# A minibinder against an Actinomycetes glyoxalase

## The starting design

The starting design was an 83-residue minibinder that laid its β-strands against a glyoxalase from an Actinomycetes bacterium. Every structure and binding effect described here was computed, not measured.

Target sequence, possibly a single domain: MRLHHVNIAVHPDLLEAEMGFLAGCLGLSRLDPGPELAERARWYEFPDGSQVHLSRTTDPISTRPGHIALDVGDALDEIDQRLVAAGLSPQRQQGREPAVSLVSDPAGHLWELRAPD

Starting binder: SGNKRIKKVEVEVEGKKFQVVIVFYSKRVITVKVTRGDQMLVATLYFKPDGVYIPVMVVADDEKLFYKALEKALEVVKEELAQ

This is the structural model for those sequences.
Amino acid sequence: MRLHHVNIAVHPDLLEAEMGFLAGCLGLSRLDPGPELAERARWYEFPDGSQVHLSRTTDPISTRPGHIALDVGDALDEIDQRLVAAGLSPQRQQGREPAVSLVSDPAGHLWELRAPD
Amino acid sequence: SGNKRIKKVEVEVEGKKFQVVIVFYSKRVITVKVTRGDQMLVATLYFKPDGVYIPVMVVADDEKLFYKALEKALEVVKEELAQ
């Protein structure tokens, strides 16, 4: 078995920023959901074929114990720089091997970005 | 979106300095990020007709200290909104 996708609920006013985080900062490819879903669906793909789907909610996103962890290969420094340029605050963890950054996306979810084991 | 306003300030609590980044995404949604070293607190302000909801995520050894820094950061938000 393998991960098919995660769904991330996001406030409509944060949607464009969350799309920028996935595509512009993380470098995910946007998937074409087809003409029937094009207005609503916002789908992104990792190189391994697993996906992120954005859904909309005006409900507050509660505190979430937990996070999504990504193996970003050797791109961690470049991704951190793109995150800072996008107005986000990646926190490089001191003393960690392999290298790790923690960041909250615009939607309010915690991500762990890490070099390979 | 390219229209968001960003405010960066430093606040001090108990002799310790915290970096604060406030992003005004809209009249309905503001994010407040408080950082010190490799630790952080993130608060999202959701302005709804029935009130303001402020979920908080914290990744820190001293969470109480980060909440005190958030209180100071929220005063900055109030000042910015009062114009």
């Amino acid at each position: 078995m393998r991960l098919h996708h995660v769904n991330i609920a996001v406030h409509p006013d944060l949607l464009e920023a969350e799309m920028g985080f996935l595509a512009g900062c993380l470098g995910l490819s946007r998937l074409d959901p087809g003409p029937e879903l094009a207005e609503r669906a916002r789908w992104y793909e990792f190189p391994d074929g697993s996906q992120v789907h954005l859904s909309r909610t005006t409900d507050p996103i509660s505190t979430r114990p937990g996070h999504i962890a990504l193996d970003v290969g050797d791109a961690l420094d470049e991704i951190d720089q793109r995150l800072v340029a996008a107005g986000l605050s990646p926190q490089r963890q001191q003393g960690r091997e392999p290298a790790v950054s923690l960041v909250s996306d615009p939607a309010g979810h915690l991500w762990e970005l890490r070099a390979p084991d | 979106s390219g229209n968001k306003r960003i405010k960066k300030v430093e606040v001090e609590v108990e002799g310790k300095k915290f970096q604060v980044v406030i992003v005004f995404y809209s009249k309905r949604v503001i994010t407040v990020k408080v950082t010190r070293g490799d630790q952080m607190l993130v608060a999202t302000l959701y302005f709804k007709p029935d009130g303001v909801y402020i979920p908080v995520m914290v990744v820190a050894d001293d969470e109480k200290l980060f909440y005190k820094a958030l209180e100071k950061a929220l005063e900055v938000v109030k000042e910015e909104l009062a114009q």

Binder strands 2 and 3 met the target around His11, Asp13 and Leu14. Strands 4 and 5 covered the target's loop from Thr58 to Thr63 and its strand residues Leu102, Ser104 and Leu110, while binder Asp38 reached target Gln93 and Gln94. A script chose the swaps, all in the binder, and made each mutant from the running best.

## Strand 3 and the surrounding sheet

Lys4Met with Thr31Arg gave a better predicted binder and became the running best. Lys4 had only grazed target Ala86, and neither Met4 nor the old Thr31 held a lasting contact. Arg31 hydrogen-bonded to target Ser104 and the backbone of Asp105 and Pro106, and lay against Pro106. Arginine's reach and hydrogen-bond donors suit exposed backbone oxygens, making it the likelier contributor, though the swaps came together.

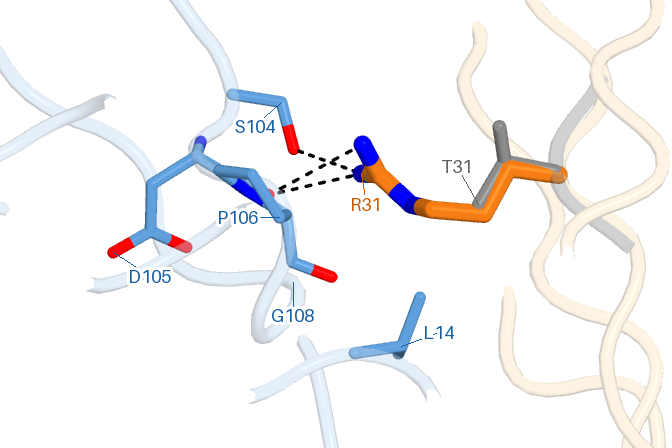
Thr31Arg near target Ser104, Asp105 and Pro106, with the old side chain gray, the new one orange and target residues blue. Throughout, dashed lines are the polar contacts of just the one model drawn; the text follows the consensus of the predictions, so the two can differ.

The mutant with Gly51Lys and Val59Ile was a poorer predicted binder. Position 51 stayed clear of the target, while the larger Ile59 settled against target Leu102 and Leu110, which valine had only brushed. Elsewhere, binder Arg31 and Met57 lost contacts with target Ser104, possibly outweighing the added hydrophobic contact.

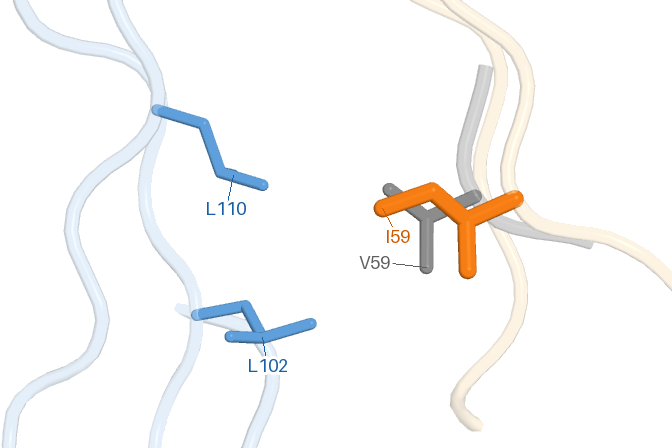
Val59Ile beside target Leu102 and Leu110.

Tyr25Phe and Lys33Leu together made a far poorer predicted binder. On strand 2, Phe25 rested on target Leu14 and Ala17 just as tyrosine had. On strand 3, Leu33 still touched target Ser89 but could not replace lysine's hydrogen bond to its backbone. That loss is a plausible cause, although the missing tyrosine hydroxyl cannot be excluded.

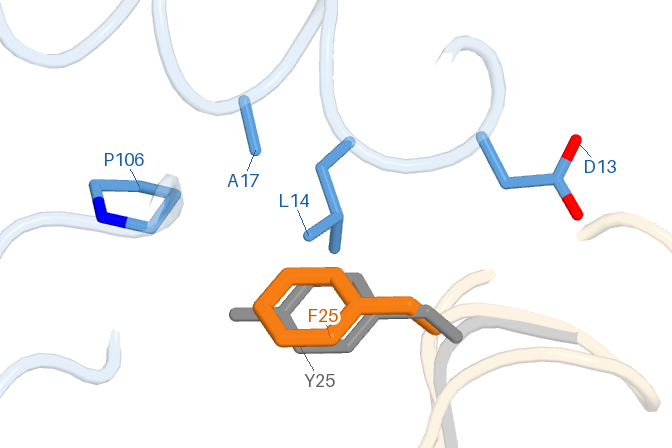
Tyr25Phe with target Asp13, Leu14, Ala17 and Pro106.

Combining Arg31Thr with Lys48Glu also produced a far poorer predicted binder. Threonine gave up all of arginine's contacts from target Ser104 to Pro106. Strand 4's Lys48 had formed a salt bridge with target Asp59 and leaned on Pro60, whereas Glu48 merely skimmed target His11 and Thr58. Lost hydrogen bonds and like charges near Asp59 may both have mattered.

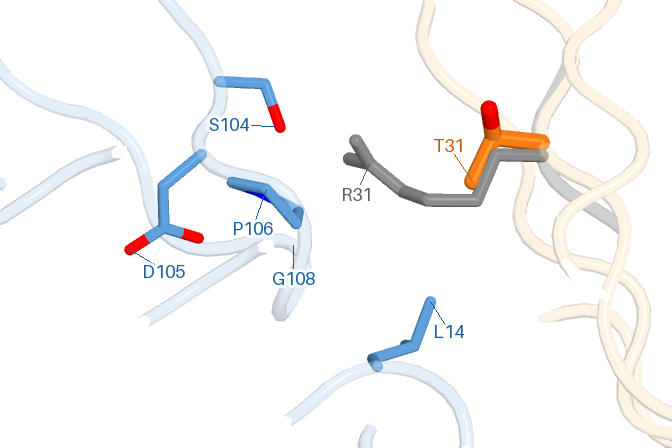
Arg31Thr near target Ser104, Asp105 and Pro106.

Arg31Val plus Met40Phe yielded a poorer predicted binder. Phe40, on strand 4, kept methionine's contacts with target Gln91 and Leu102 and extended to Leu110. Val31, short and nonpolar, made no lasting contact, and the ring's extra coverage apparently did not make up for arginine's hydrogen bonds.

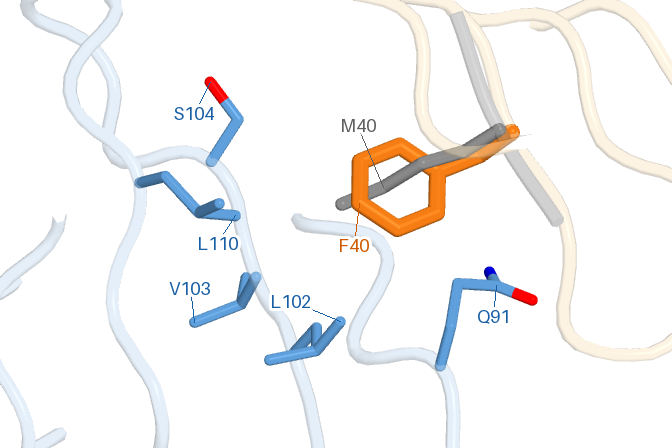
Met40Phe among target Gln91, Leu102, Ser104 and Leu110.

## The loop before strand 4 and the nearby strands

With Asp38Gln and Lys48Gln, the design was a poorer predicted binder. Gln38 stayed against target Gln93 and Gln94, but the binder's backbone there no longer bonded to Gln93. Gln48 remained on target Pro60 and traded the Asp59 salt bridge for a hydrogen bond to the Thr58 backbone. Either change could have been responsible.

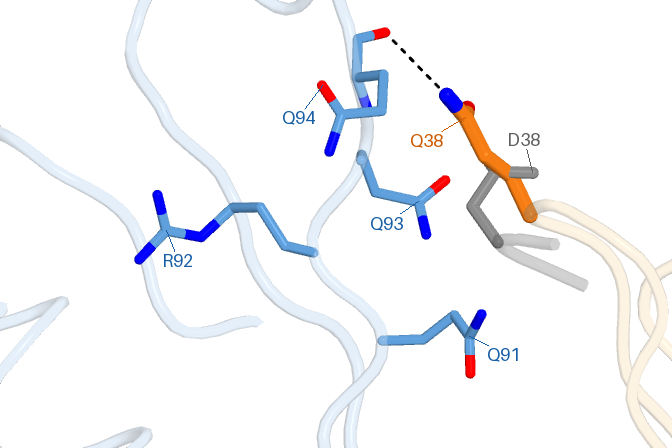
Asp38Gln beside target Gln93 and Gln94.

Lys33Asn and Pro55Asn made a better predicted binder, and both were carried into the new running best. Asn33 still touched target Ser89, but its backbone partner was now Gly87. On strand 5, Pro55 had only rested on target Pro60 and Ile61; Asn55 kept Ile61 and hydrogen-bonded to the side chain and backbone of Thr63. Binder Arg31 shifted toward target Leu88, and binder Lys48 lost its salt bridge. Compact amides seem to suit these loops, though neither swap was tested alone.

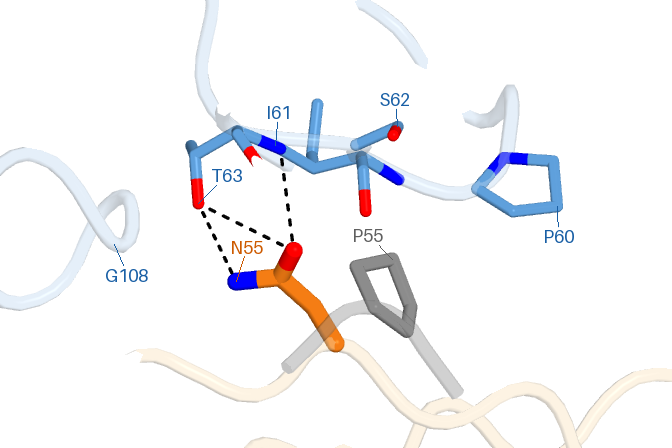
Pro55Asn along target Pro60, Ile61, Ser62 and Thr63.

The Gly37Leu and Val59Met mutant was a far poorer predicted binder and could not be placed reliably on the target. Gly37 had sat lightly by target Gln91 and Gln94, and Val59 against Leu110. Leucine may have strained a turn that needed glycine, or methionine may have crowded the surface, but there were no dependable new contacts to judge by.

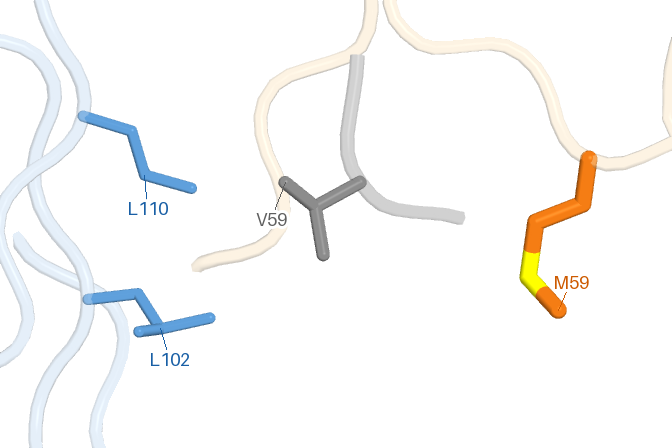
Val59Met near target Leu102 and Leu110, with the mutant laid onto the earlier design's pose.

A poorer predicted binder came from Asp38His with Tyr46Ile. His38 kept its backbone bond to target Gln93 but lost aspartate's contacts with Gln94. On strand 4, Ile46 touched target His11 without reaching Ile61 as the tyrosine ring had. Binder Ser26 also let go of target Asp13, so the cost may have been spread across the interface.

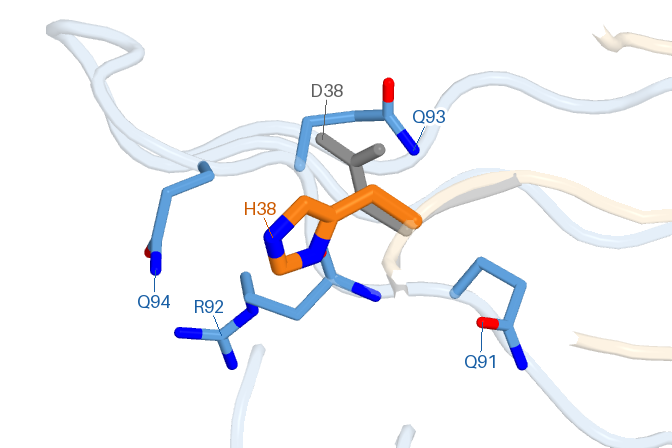
Asp38His beside target Gln93 and Gln94.

## Across the face of the sheet

Val29Lys paired with Val42Thr gave a far poorer predicted binder, with no trustworthy placement on the target. Val29, on strand 3, had nestled against target His11 and Leu14, and Val42, on strand 4, against Ser104. Forcing a long, charged lysine into a valine's place looks the harsher change, but the two were not separated.

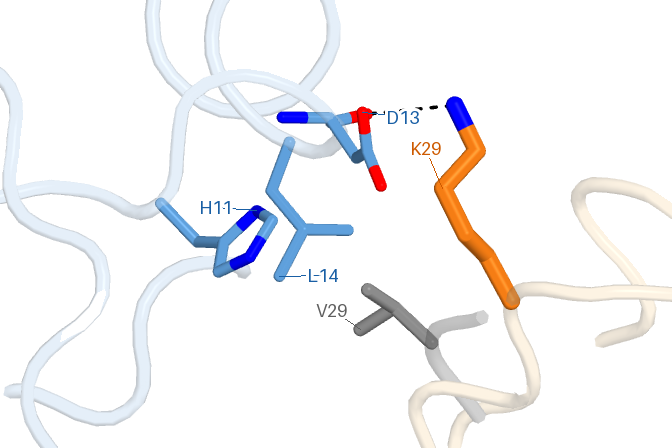
Val29Lys near target His11, Asp13 and Leu14.

The mutant carrying Arg31Thr and Met57Arg was a far poorer predicted binder. Arg31 had been bonded to the backbone of target Leu88, Ser104 and Asp105, while Thr31 only grazed Pro106. Binder Asn33 also lost its bond to target Gly87. On strand 5, Arg57 left methionine's contact with target Leu110 and bonded to the backbone of Arg64 and Gly66. This mutant alone could not show what each swap contributed.

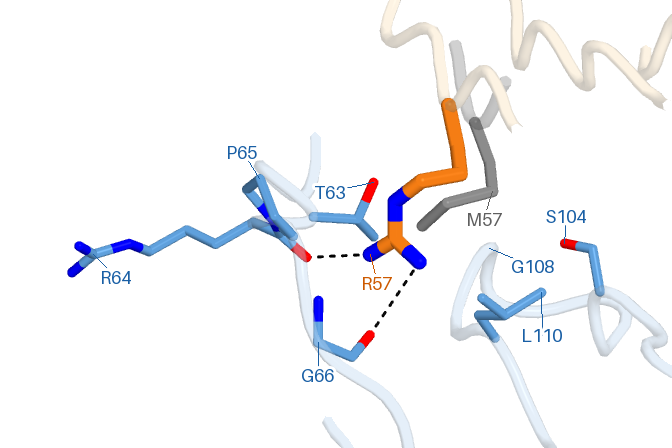
Met57Arg with target Thr63, Arg64, Gly66 and Leu110.

Met4Val with Asp38Tyr likewise made a far poorer predicted binder. Position 4 lost only a faint touch on target Ala86. Like histidine, Tyr38 held target Gln93 but not Gln94, and binder Asn55 lost its bond to the target Thr63 backbone. A bulky ring may fit this loop less well than aspartate, although a new salt bridge from binder Glu63 to target Arg64 complicates the picture.

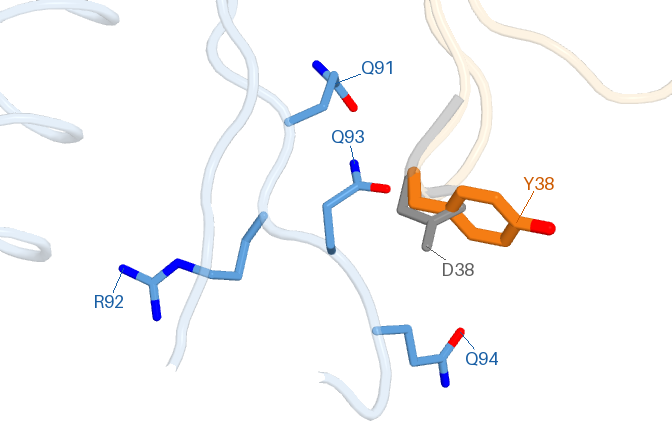
Asp38Tyr beside target Gln93 and Gln94.

On its own, Asn33Leu produced a far poorer predicted binder. Leucine lay against target Leu88, giving up asparagine's contact with Ser89 and its bond to the Gly87 backbone. Binder Arg31 lost its hold on target Leu88 too. Lysine and asparagine had both donated a hydrogen bond to this loop's backbone, which suggests that position 33 needs a polar donor more than hydrophobic contact.

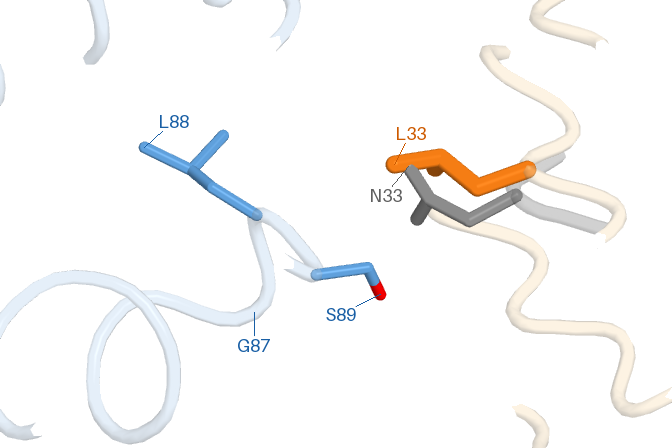
Asn33Leu beside target Gly87, Leu88 and Ser89.

## The flanking strands

Ser1Tyr and Asn55Tyr resulted in a far poorer predicted binder. At the binder's N-terminus, a light touch on target Glu16 became a contact with Gly20. Tyr55 lay on target Pro60 and Ser62 without asparagine's hydrogen bonds to Thr63, and binder Arg31 again drew away from target Leu88. The added aromatic surface probably did not repay the lost polar contacts.

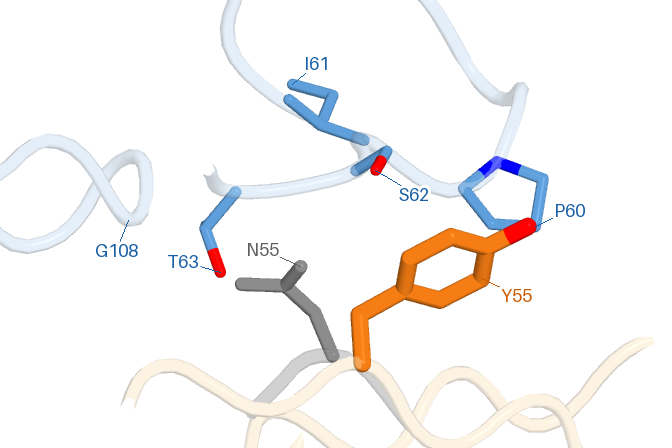
Asn55Tyr along target Pro60, Ile61, Ser62 and Thr63.

Val23Tyr together with Val42Ser was a poorer predicted binder. Tyr23, on strand 2, kept valine's contact with target Gly87 and added a bond to its backbone. Ser42 replaced a nonpolar contact with target Ser104 by a hydrogen bond. Meanwhile, binder Arg31 swapped its backbone bonds at target Leu88 and Ser104 for bonds to the Ser104 side chain and Pro106 backbone. The new bonds may have come at the expense of a better arginine position.

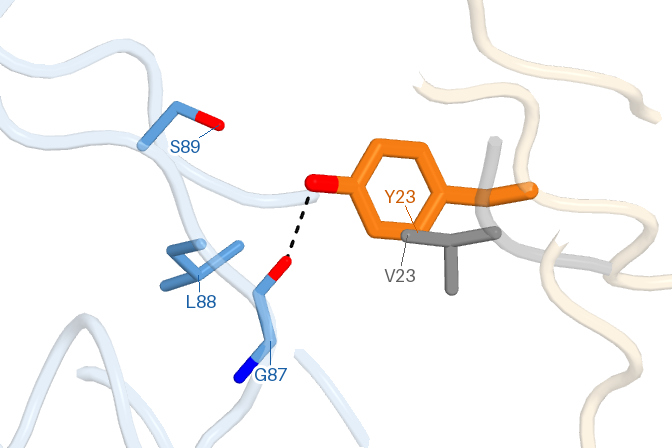
Val23Tyr beside target Gly87, Leu88 and Ser89.

Met57Arg alone made a better predicted binder and became the running best. In place of methionine's contact with target Leu110, arginine hydrogen-bonded to Thr63 and the backbone of Arg64 and Gly66, while binder Asn55 released the Thr63 backbone. A long donor again appeared to suit a target loop. The earlier Arg57 mutant differed from this one only by Arg31Thr, which ties its large predicted loss to removing Arg31.

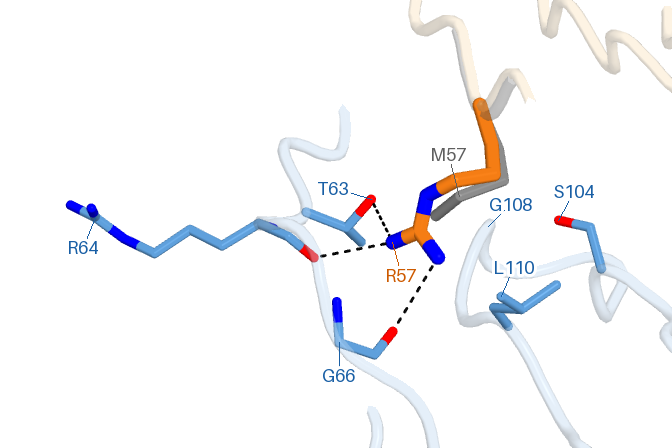
Met57Arg with target Thr63, Arg64, Gly66 and Leu110.

## The whole interface

That last mutant was the best overall and a far better predicted binder than the start, with a confidently modelled interface. It carried Lys4Met, Thr31Arg, Lys33Asn, Pro55Asn and Met57Arg.

Final binder: SGNMRIKKVEVEVEGKKFQVVIVFYSKRVIRVNVTRGDQMLVATLYFKPDGVYINVRVVADDEKLFYKALEKALEVVKEELAQ

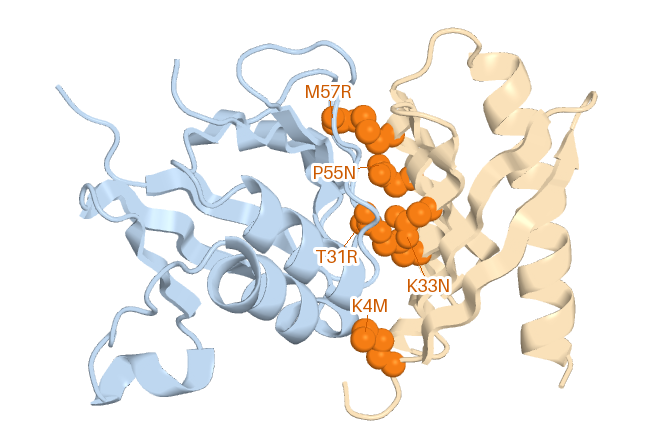
The final complex, with the target pale blue, the binder pale orange and the side chains that differ from the start as orange spheres.

## What this target wants

The predictions favor side chains that donate hydrogen bonds to the target's exposed backbone. The clearest support is for three binder residues: Arg31, reaching target Leu88, Ser104 and Asp105; Asn33, at target Gly87; and Arg57, at target Thr63, Arg64 and Gly66. Binder Asn55, which ended up bonded to the target Ile61 backbone, fits the pattern but was never isolated.

Evidence for the rest came from paired swaps. It favors keeping the binder's Asp38 by target Gln93 and Gln94, small nonpolar Val29 and Val42 against target Leu14 and Ser104, and Tyr46 and Lys48 by target Pro60. Binder Ser26 and Arg28, never varied, supplied polar contacts to target Asp13.

The predictions argue against a short side chain at binder position 31 and leucine at 33. More tentatively, they disfavor rings at 38 or 55, lysine at 29, an acid at 48, and extra bulk at 37 or 59. Added contacts did not reliably improve predicted binding, and often came with losses among the hydrogen bonds already in place.